# Nanobody variants against Corynebacterium methylated-DNA--protein-cysteine methyltransferase

Target sequence: MGVAMEETFTALATDQGVRRIVFPGEDLSAGDWPVGERPATGQASRHMAEAEKQLEEYLAGQRQVFTVPVDLVDVTTPFRRRVLQALAQIPYGQTITYAQLAEAAGNPRAVRAVASACASNPLPILYPCHRVIHSDGSFGEYRGGRELKAALLEMERGGAGD

Starting nanobody, numbered sequentially: EVQLVESGGGVVQPGRSLRLSCAASGFTISDYSMHWVRQAPGKGLEWIGNIFRPGLALYNPSLKSLVTISRDDSTNTLYLQMNSLRAEDTAIYYCARGDVPEGRVNQLFDSWGKGTLVTVSS

A model of the two together, with the target as the first chain:
């Protein structure tokens, strides 16, 4: 079972790897996206194409892991890097709480800060911030919308038994 | 050769505690994400949690209050402490190696132990 969408995710890359994942319907012209990162040739173009292919496969329920290289150039603080590293530890089909993520990022008191790091995550899906929920099971906010987060989690729960 | 060997399983009464060990060889466990996974009779695999650099742990929220994962880097050994054991905790417990290198997003369990059976029975 996959996730059906009218618009697709867009990947932006450098020669080192995928730098940004843009949600369907997110306005690129309204953000602080570097212009030079979008029109890529050579290796960056290949990274973008491969990432978009893998995202399509994931949304179709056909892919559980991503193999594209990433470029963390936009993740400039050690704390935000620790949050992304902790996100990467959450297996497909599993969830943790924001409190657990704060502990895993090295500061159990920083629940609001990890939530902010999730909201500003440049690489959603690849660093699976959709897998972080409140302790009562509610989803909270997701940059791609609560409905998308719920759909992703439902898809993953159905596929985790493989 | 990468090897993971679980031990410490056996028959234990409800309400008791048990510590499982996973001896690793062929690699340094502090360089990887190390996981515990269990499989109850007739059920699918259930992720218990992991421990990764610099020694931080994540847990399945349904089990967080009952389990603790730790490691001893000097003996290259992974541990699972389980408390207040219940009959539903009867399962084969596996340790597994995950690979989430910096700059990559891949999370594969590339090596598994053979498991150790824990039976919680009165």
């Amino acid at each position: 079972m996959g996730v059906a969408m009218e618009e697709t995710f867009t990947a932006l890359a450098t020669d080192q790897g995928v730098r940004r994942i843009v949600f369907p319907g997110e306005d690129l012209s309204a953000g602080d996206w570097p212009v030079g990162e979008r029109p890529a040739t050579g290796q960056a173009s290949r990274h973008m194409a491969e990432a978009e292919k893998q995202l399509e496969e994931y949304l179709a329920g056909q892919r559980q892991v991503f193999t594209v290289p990433v470029d963390l150039v936009d993740v400039t603080t050690p704390f935000r890097r620790r949050v992304l590293q902790a996100l990467a530890q959450i297996p497909y089909g599993q969830t943790i709480t924001y409190a657990q993520l704060a502990e895993a990022a090295g500061n159990p008191r920083a629940v609001r800060a990890v939530a902010s790091a999730c909201a500003s995550n440049p690489l959603p899906i690849l660093y699976p911030c959709h897998r972080v929920i409140h302790s009562d099971g509610s989803f909270g906010e997701y940059r791609g919308g609560r409905e998308l987060k719920a759909a992703l989690l439902e898809m993953e729960r159905g596929g985790a038994g493989d | 050769e990468v090897q993971l060997v679980e031990s410490g399983g056996g028959v234990v009464q409800p309400g008791r505690s048990l510590r499982l060990s996973c001896a690793a060889s062929g690699f340094t466990i502090s360089d990887y994400s190390m996981h515990w996974v269990r499989q109850a009779p007739g059920k699918g695999l259930e992720w218990i949690g992991n421990i990764f650099r610099p020694g931080l742990a994540l847990y399945n929220p349904s089990l967080k209050s009952l389990v603790t994962i730790s490691r001893d880097d000097s003996t290259n050994t992974l541990y699972l402490q389980m408390n207040s054991l219940r009959a539903e905790d009867t399962a084969i417990y596996y340790c597994a190696r995950g690979d989430v290198p910096e700059g990559r997003v891949n999370q594969l369990f590339d090596s598994w132990g053979k498991g150790t059976l824990v039976t919680v029975s009165s």

All structures and binding effects described here were computed, not measured.

## 1. R53→L/G103→D

Binder R53 in CDR2 had no stable contact, while G103 in CDR3 formed a main-chain hydrogen bond with target V70. The swaps were predicted to impair engagement severely, and the starting design was kept. The mutant could not be placed reliably. Aspartate may have disturbed the backbone pairing, but neither swap was isolated.

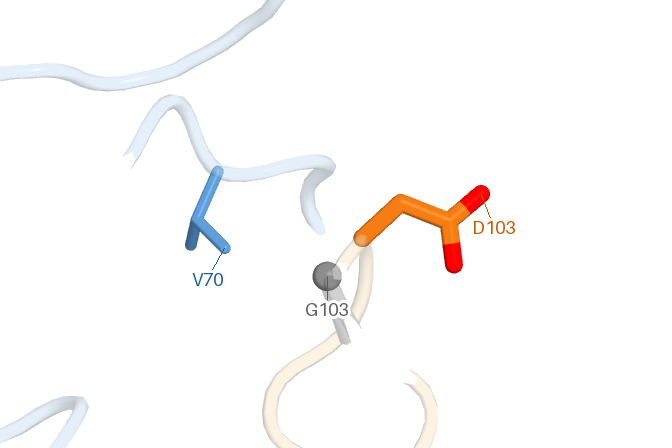
G103→D near target V70, with the old residue gray, the new one orange and the target blue. Here and below, any dashes link polar atoms that lie close in one sampled model; the description keeps to bonds found in a majority of the models.

## 2. F52→T/Q107→S

Binder F52 in CDR2 lay against target Q89 and A104, and Q107 in CDR3 grazed target A88 and Q89. On balance, predicted binding was about the same, and the pair was not adopted. The smaller T52 held only target Q89, S107 stayed peripheral, and links to target V70 and A88 disappeared. New packing of binder P61 against target I96 and T97 may have compensated.

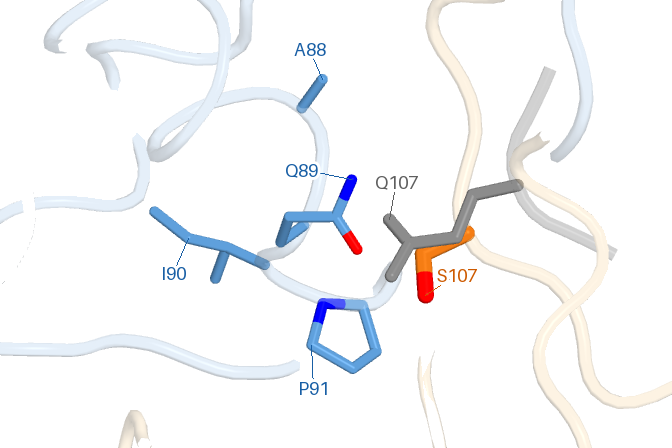
Q107→S beside target A88, Q89, I90 and P91.

## 3. Y59→S

Binder Y59 in CDR2 had no consistent partner. The mutant was classed as roughly preserving predicted affinity and was set aside. S59 made a backbone hydrogen bond to target Q100, while binder V100 left target A88, changes that perhaps cancelled out.

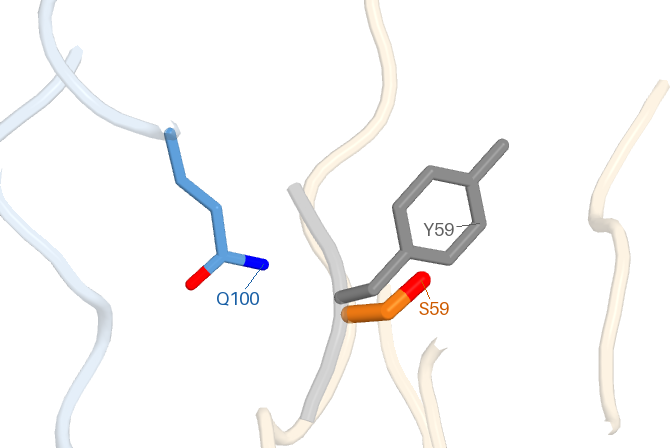
Y59→S near target Q100.

## 4. H35→R/Q107→R

Binder H35 in CDR1 made no lasting contact, and Q107 only brushed target A88 and Q89. Of the two designs, the starting one was by far the better predicted binder, and it stayed. No dependable complex emerged for the mutant. Two long, positively charged side chains may have been hard to accommodate.

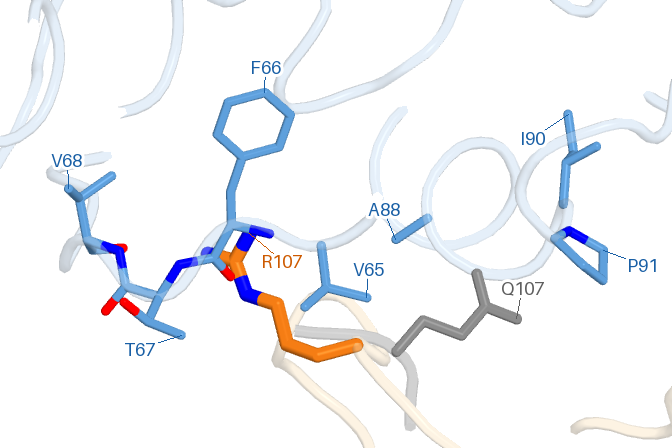
Q107→R laid onto the earlier pose, near target V65 to V68, A88, I90 and P91.

## 5. R104→Y/L108→E

In CDR3, binder R104 skimmed target T67, P69, V70 and Y127, whereas L108 had no regular contact. The mutant gave a predicted affinity gain and became the best design so far. Y104 packed against target T67, V68 and P69, E108 found no steady partner, and binder V100 lost target A88. A flat ring plausibly covered this strand better than flexible arginine, although the swaps were not separated.

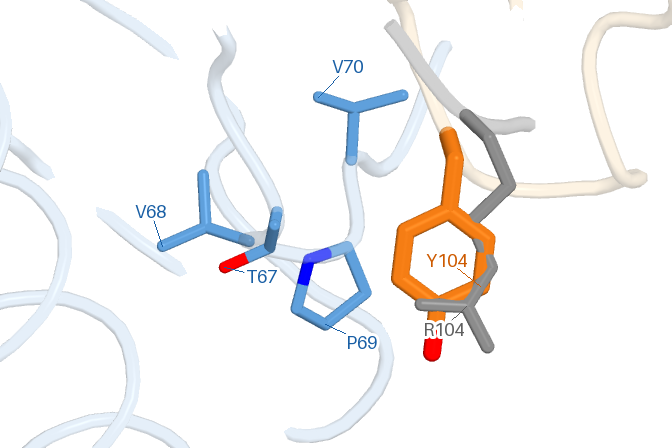
R104→Y alongside target T67, V68, P69 and V70.

## 6. Q107→S

Binder Q107 now formed a hydrogen bond with Q89 on a target helix. With serine there, engagement was expected to weaken, so glutamine was retained. S107 had no persistent contact, probably because it was too short to make that bond. Binder L56 also moved from target I96 to A104.

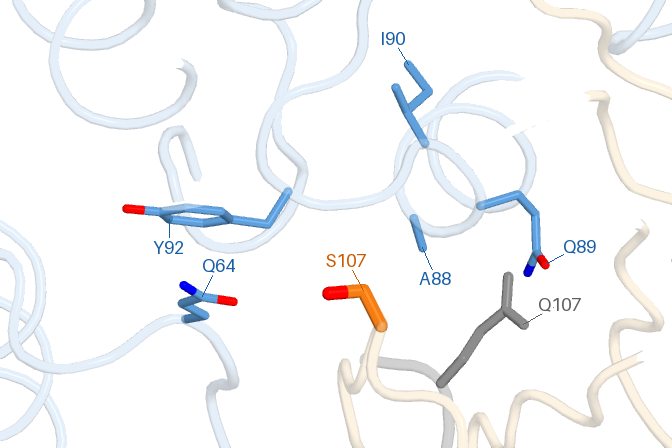
Q107→S near target Q64, A88, Q89, I90 and Y92.

## 7. F52→T

Binder F52 rested on target Q89. The result of the swap was much poorer predicted binding, and it was dropped. No reliable pose was available to explain this. Since mutant 2 had tolerated threonine, the need for the ring apparently depended on the surrounding sequence.

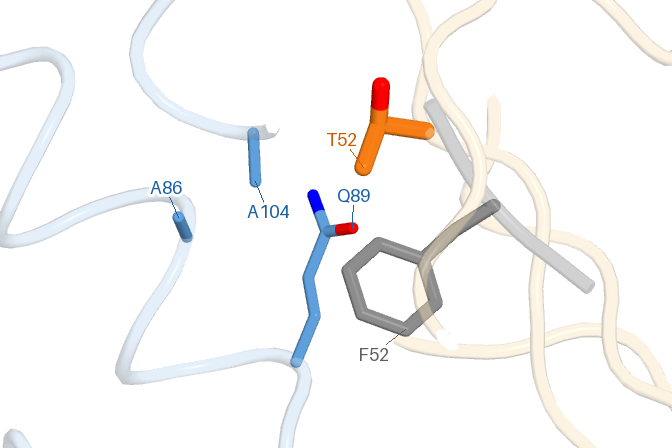
F52→T near target A86, Q89 and A104.

## 8. N106→Y

Binder N106 in CDR3 packed against target loop residues V65 and F66. The prediction classed the swap as affinity-enhancing, and it was carried forward. Y106 kept target V65 and exchanged F66 for T67. Its ring probably offered a broader packing surface where the loop enters the strand.

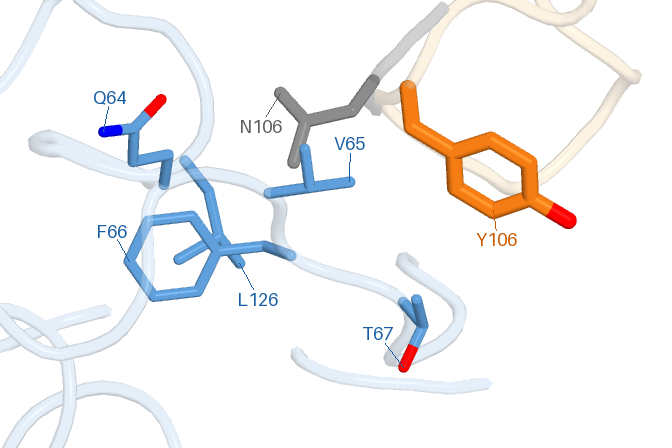
N106→Y beside target Q64 to T67 and L126.

## 9. Y106→W

Binder Y106 lay on target V65 and T67. Between this mutant and the best design so far, the model strongly preferred the latter. W106 touched the same residues, but binder Y59 lost a backbone hydrogen bond to target Q94. Local contacts did not explain so large a drop, though the bulkier ring may have altered how the nanobody sat.

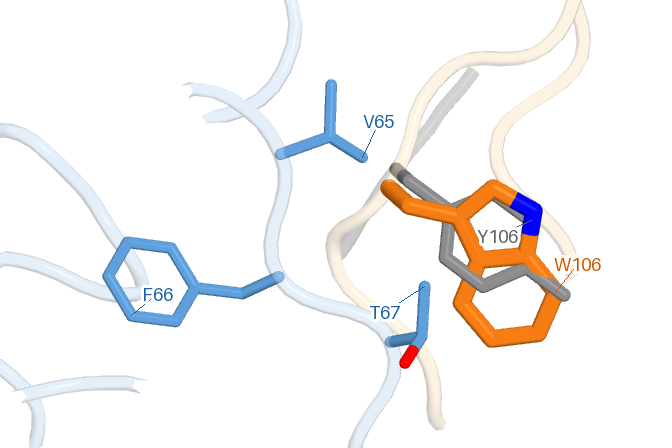
Y106→W beside target V65, F66 and T67.

## 10. F52→Y/P54→L

In CDR2, binder F52 contacted target Q89, and P54 lay against target helix residues E103 and A104. The pair brought a large predicted affinity loss and was discarded. Y52 hydrogen-bonded to the backbone of target A86 and packed against Q89 and A104, while L54 met target G106. Binder P61 gained target Q94, but binder L56 and Q107 lost target I96 and Q89, respectively. The added bulk may have displaced useful neighboring contacts.

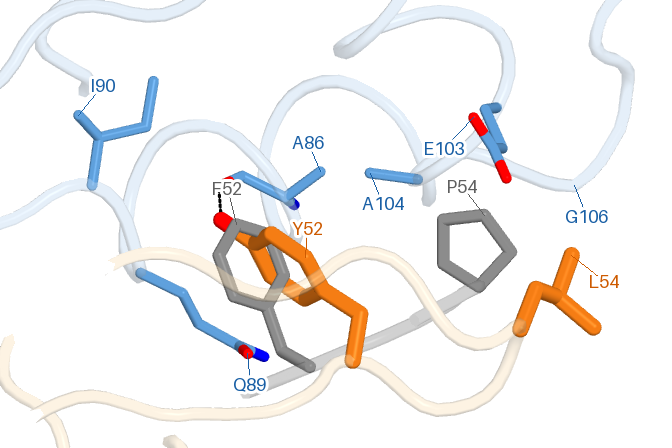
F52→Y/P54→L near target A86, Q89, E103, A104 and G106.

## 11. G103→I/Q107→R

Binder G103 paired with the backbone of target V70, and Q107 hydrogen-bonded to target Q89. Taking on both swaps was predicted to damage engagement badly, and neither was kept. The mutant had no trustworthy placement. Glycine's backbone freedom may have mattered, or arginine may have fitted poorly, in line with mutants 1 and 4, respectively.

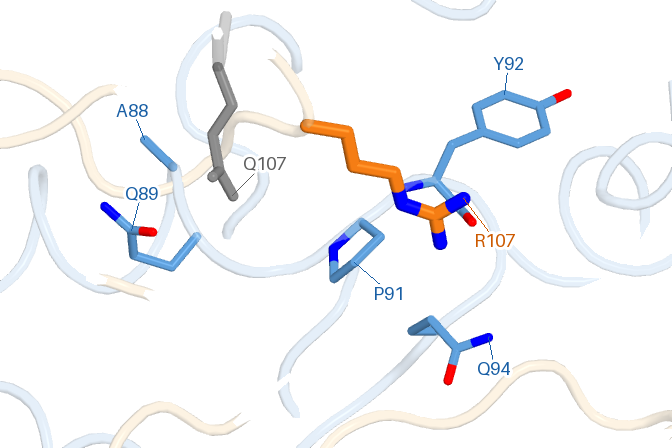
Q107→R laid onto the earlier pose, near target A88, Q89, P91, Y92 and Q94.

## 12. F52→T

Binder F52, still against target Q89, was swapped with Y106 now present. Predicted binding came out far poorer, and phenylalanine stayed. As in mutant 7, the pose was uncertain, suggesting that the ring helped seat CDR2 in these later backgrounds.

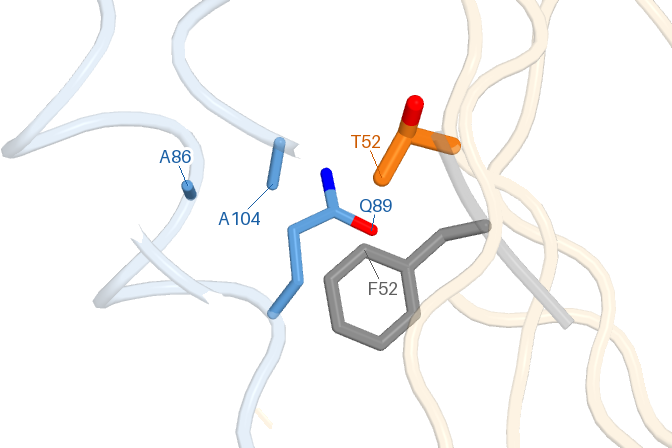
F52→T beside target A86, Q89 and A104.

## 13. R53→I

Binder R53 made only glancing contact with target A104. The mutant was rated higher in predicted affinity and became the best design so far. I53 packed against target Q100, E103 and A104, and binder L58 gained target P91 and Q94. Binder P54 lost its helix packing, and Q107 its hydrogen bond. A compact hydrophobic side chain probably suited this helix face better than arginine. The similar leucine in mutant 1 could not be judged apart from G103→D.

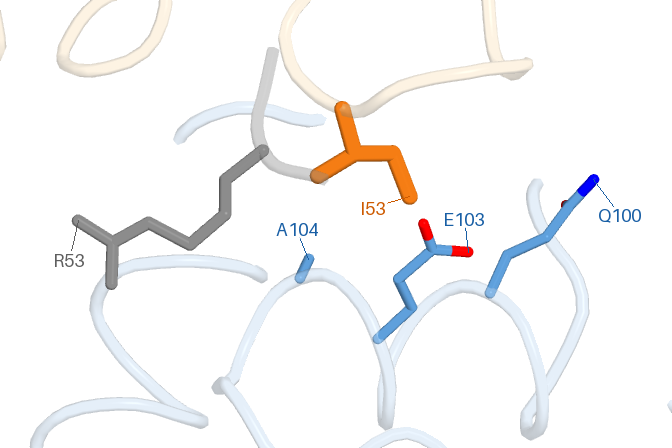
R53→I beside target Q100, E103 and A104.

## 14. P54→A/G98→L

Binder P54 now scarcely reached target E103, and G98 in CDR3 had no stable contact. Of the two designs, the mutant was the better predicted binder, and both swaps were kept. The pose shifted, with A54 against target A104 and L98 just reaching target A88. Binder I53 left the target's Q100 to A104 helix face. Binder S33 and W47 gained packing on target Q89 and Q94, respectively, and binder N50 hydrogen-bonded to the Q89 backbone. The benefit probably came from this reseating, which either swap could have caused.

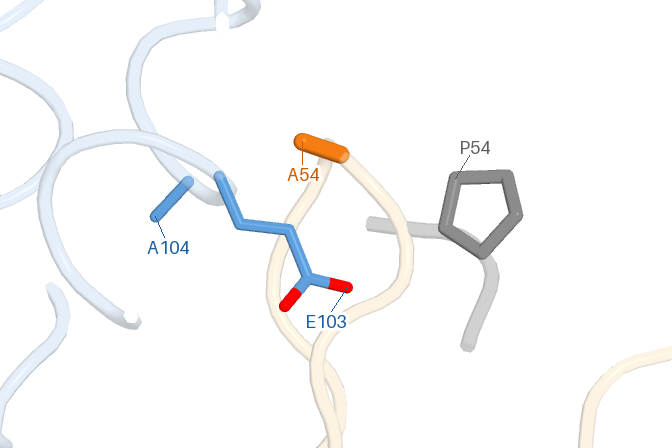
P54→A near target E103 and A104, with the old binder laid onto the new pose.

## 15. F52→Y/Y104→R

Binder F52 packed against target Q89, I90 and A104, while Y104 covered target T67 to P69. Predicted affinity fell sharply, and the mutant was rejected. Y52 lost target I90, and R104 replaced strand packing with a hydrogen bond to the target T67 backbone. Binder N50 and I53 both released target Q89. Lost packing at either site could have contributed.

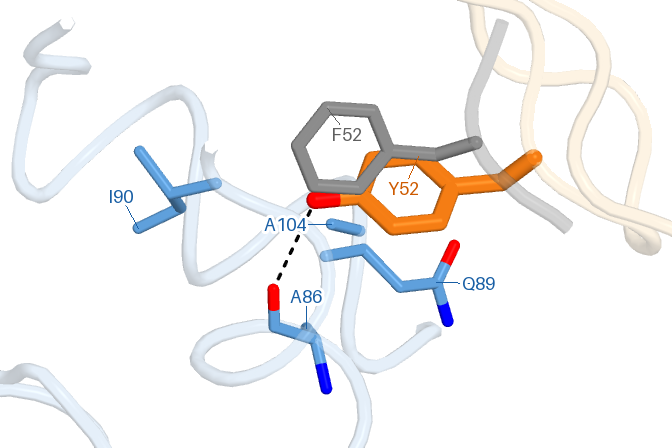
F52→Y near target A86, Q89, I90 and A104.

## Best design and target preferences

Mutant 14 was best overall, with far better predicted binding than the start. It carried R53→I/P54→A/G98→L/R104→Y/N106→Y/L108→E.

Final sequence: EVQLVESGGGVVQPGRSLRLSCAASGFTISDYSMHWVRQAPGKGLEWIGNIFIAGLALYNPSLKSLVTISRDDSTNTLYLQMNSLRAEDTAIYYCARLDVPEGYVYQEFDSWGKGTLVTVSS

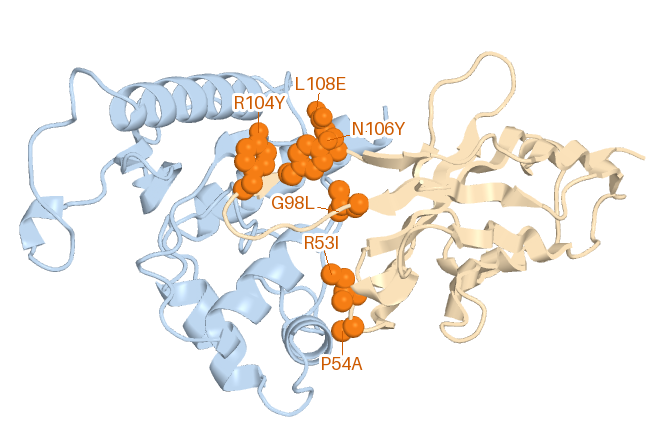
The final complex, with the target pale blue, the binder pale orange and side chains differing from the start as orange spheres.

The predictions favored a CDR3 running along target V65 to V70. Binder G103 and V105 supplied backbone hydrogen bonds, V105 added hydrophobic packing against target F66, V70 and Y127, and tyrosines at 104 and 106 covered the strand. Acidic binder E102 formed a salt bridge with target R81.

Around target Q89 and A104, they favored phenylalanine at binder position 52, hydrophobic isoleucine at 53 and small alanine at 54, the last tested only with L98. Binder N50 added a hydrogen bond, while nonpolar W47 and L58 covered target P91, Q94 and I96.

They disfavored tryptophan at binder position 106 and, once Y104 and E108 were present, threonine at 52 or serine at 107. Every mutant that replaced G103 or introduced Y52 or R107 also had much poorer predicted binding, although each carried a second swap.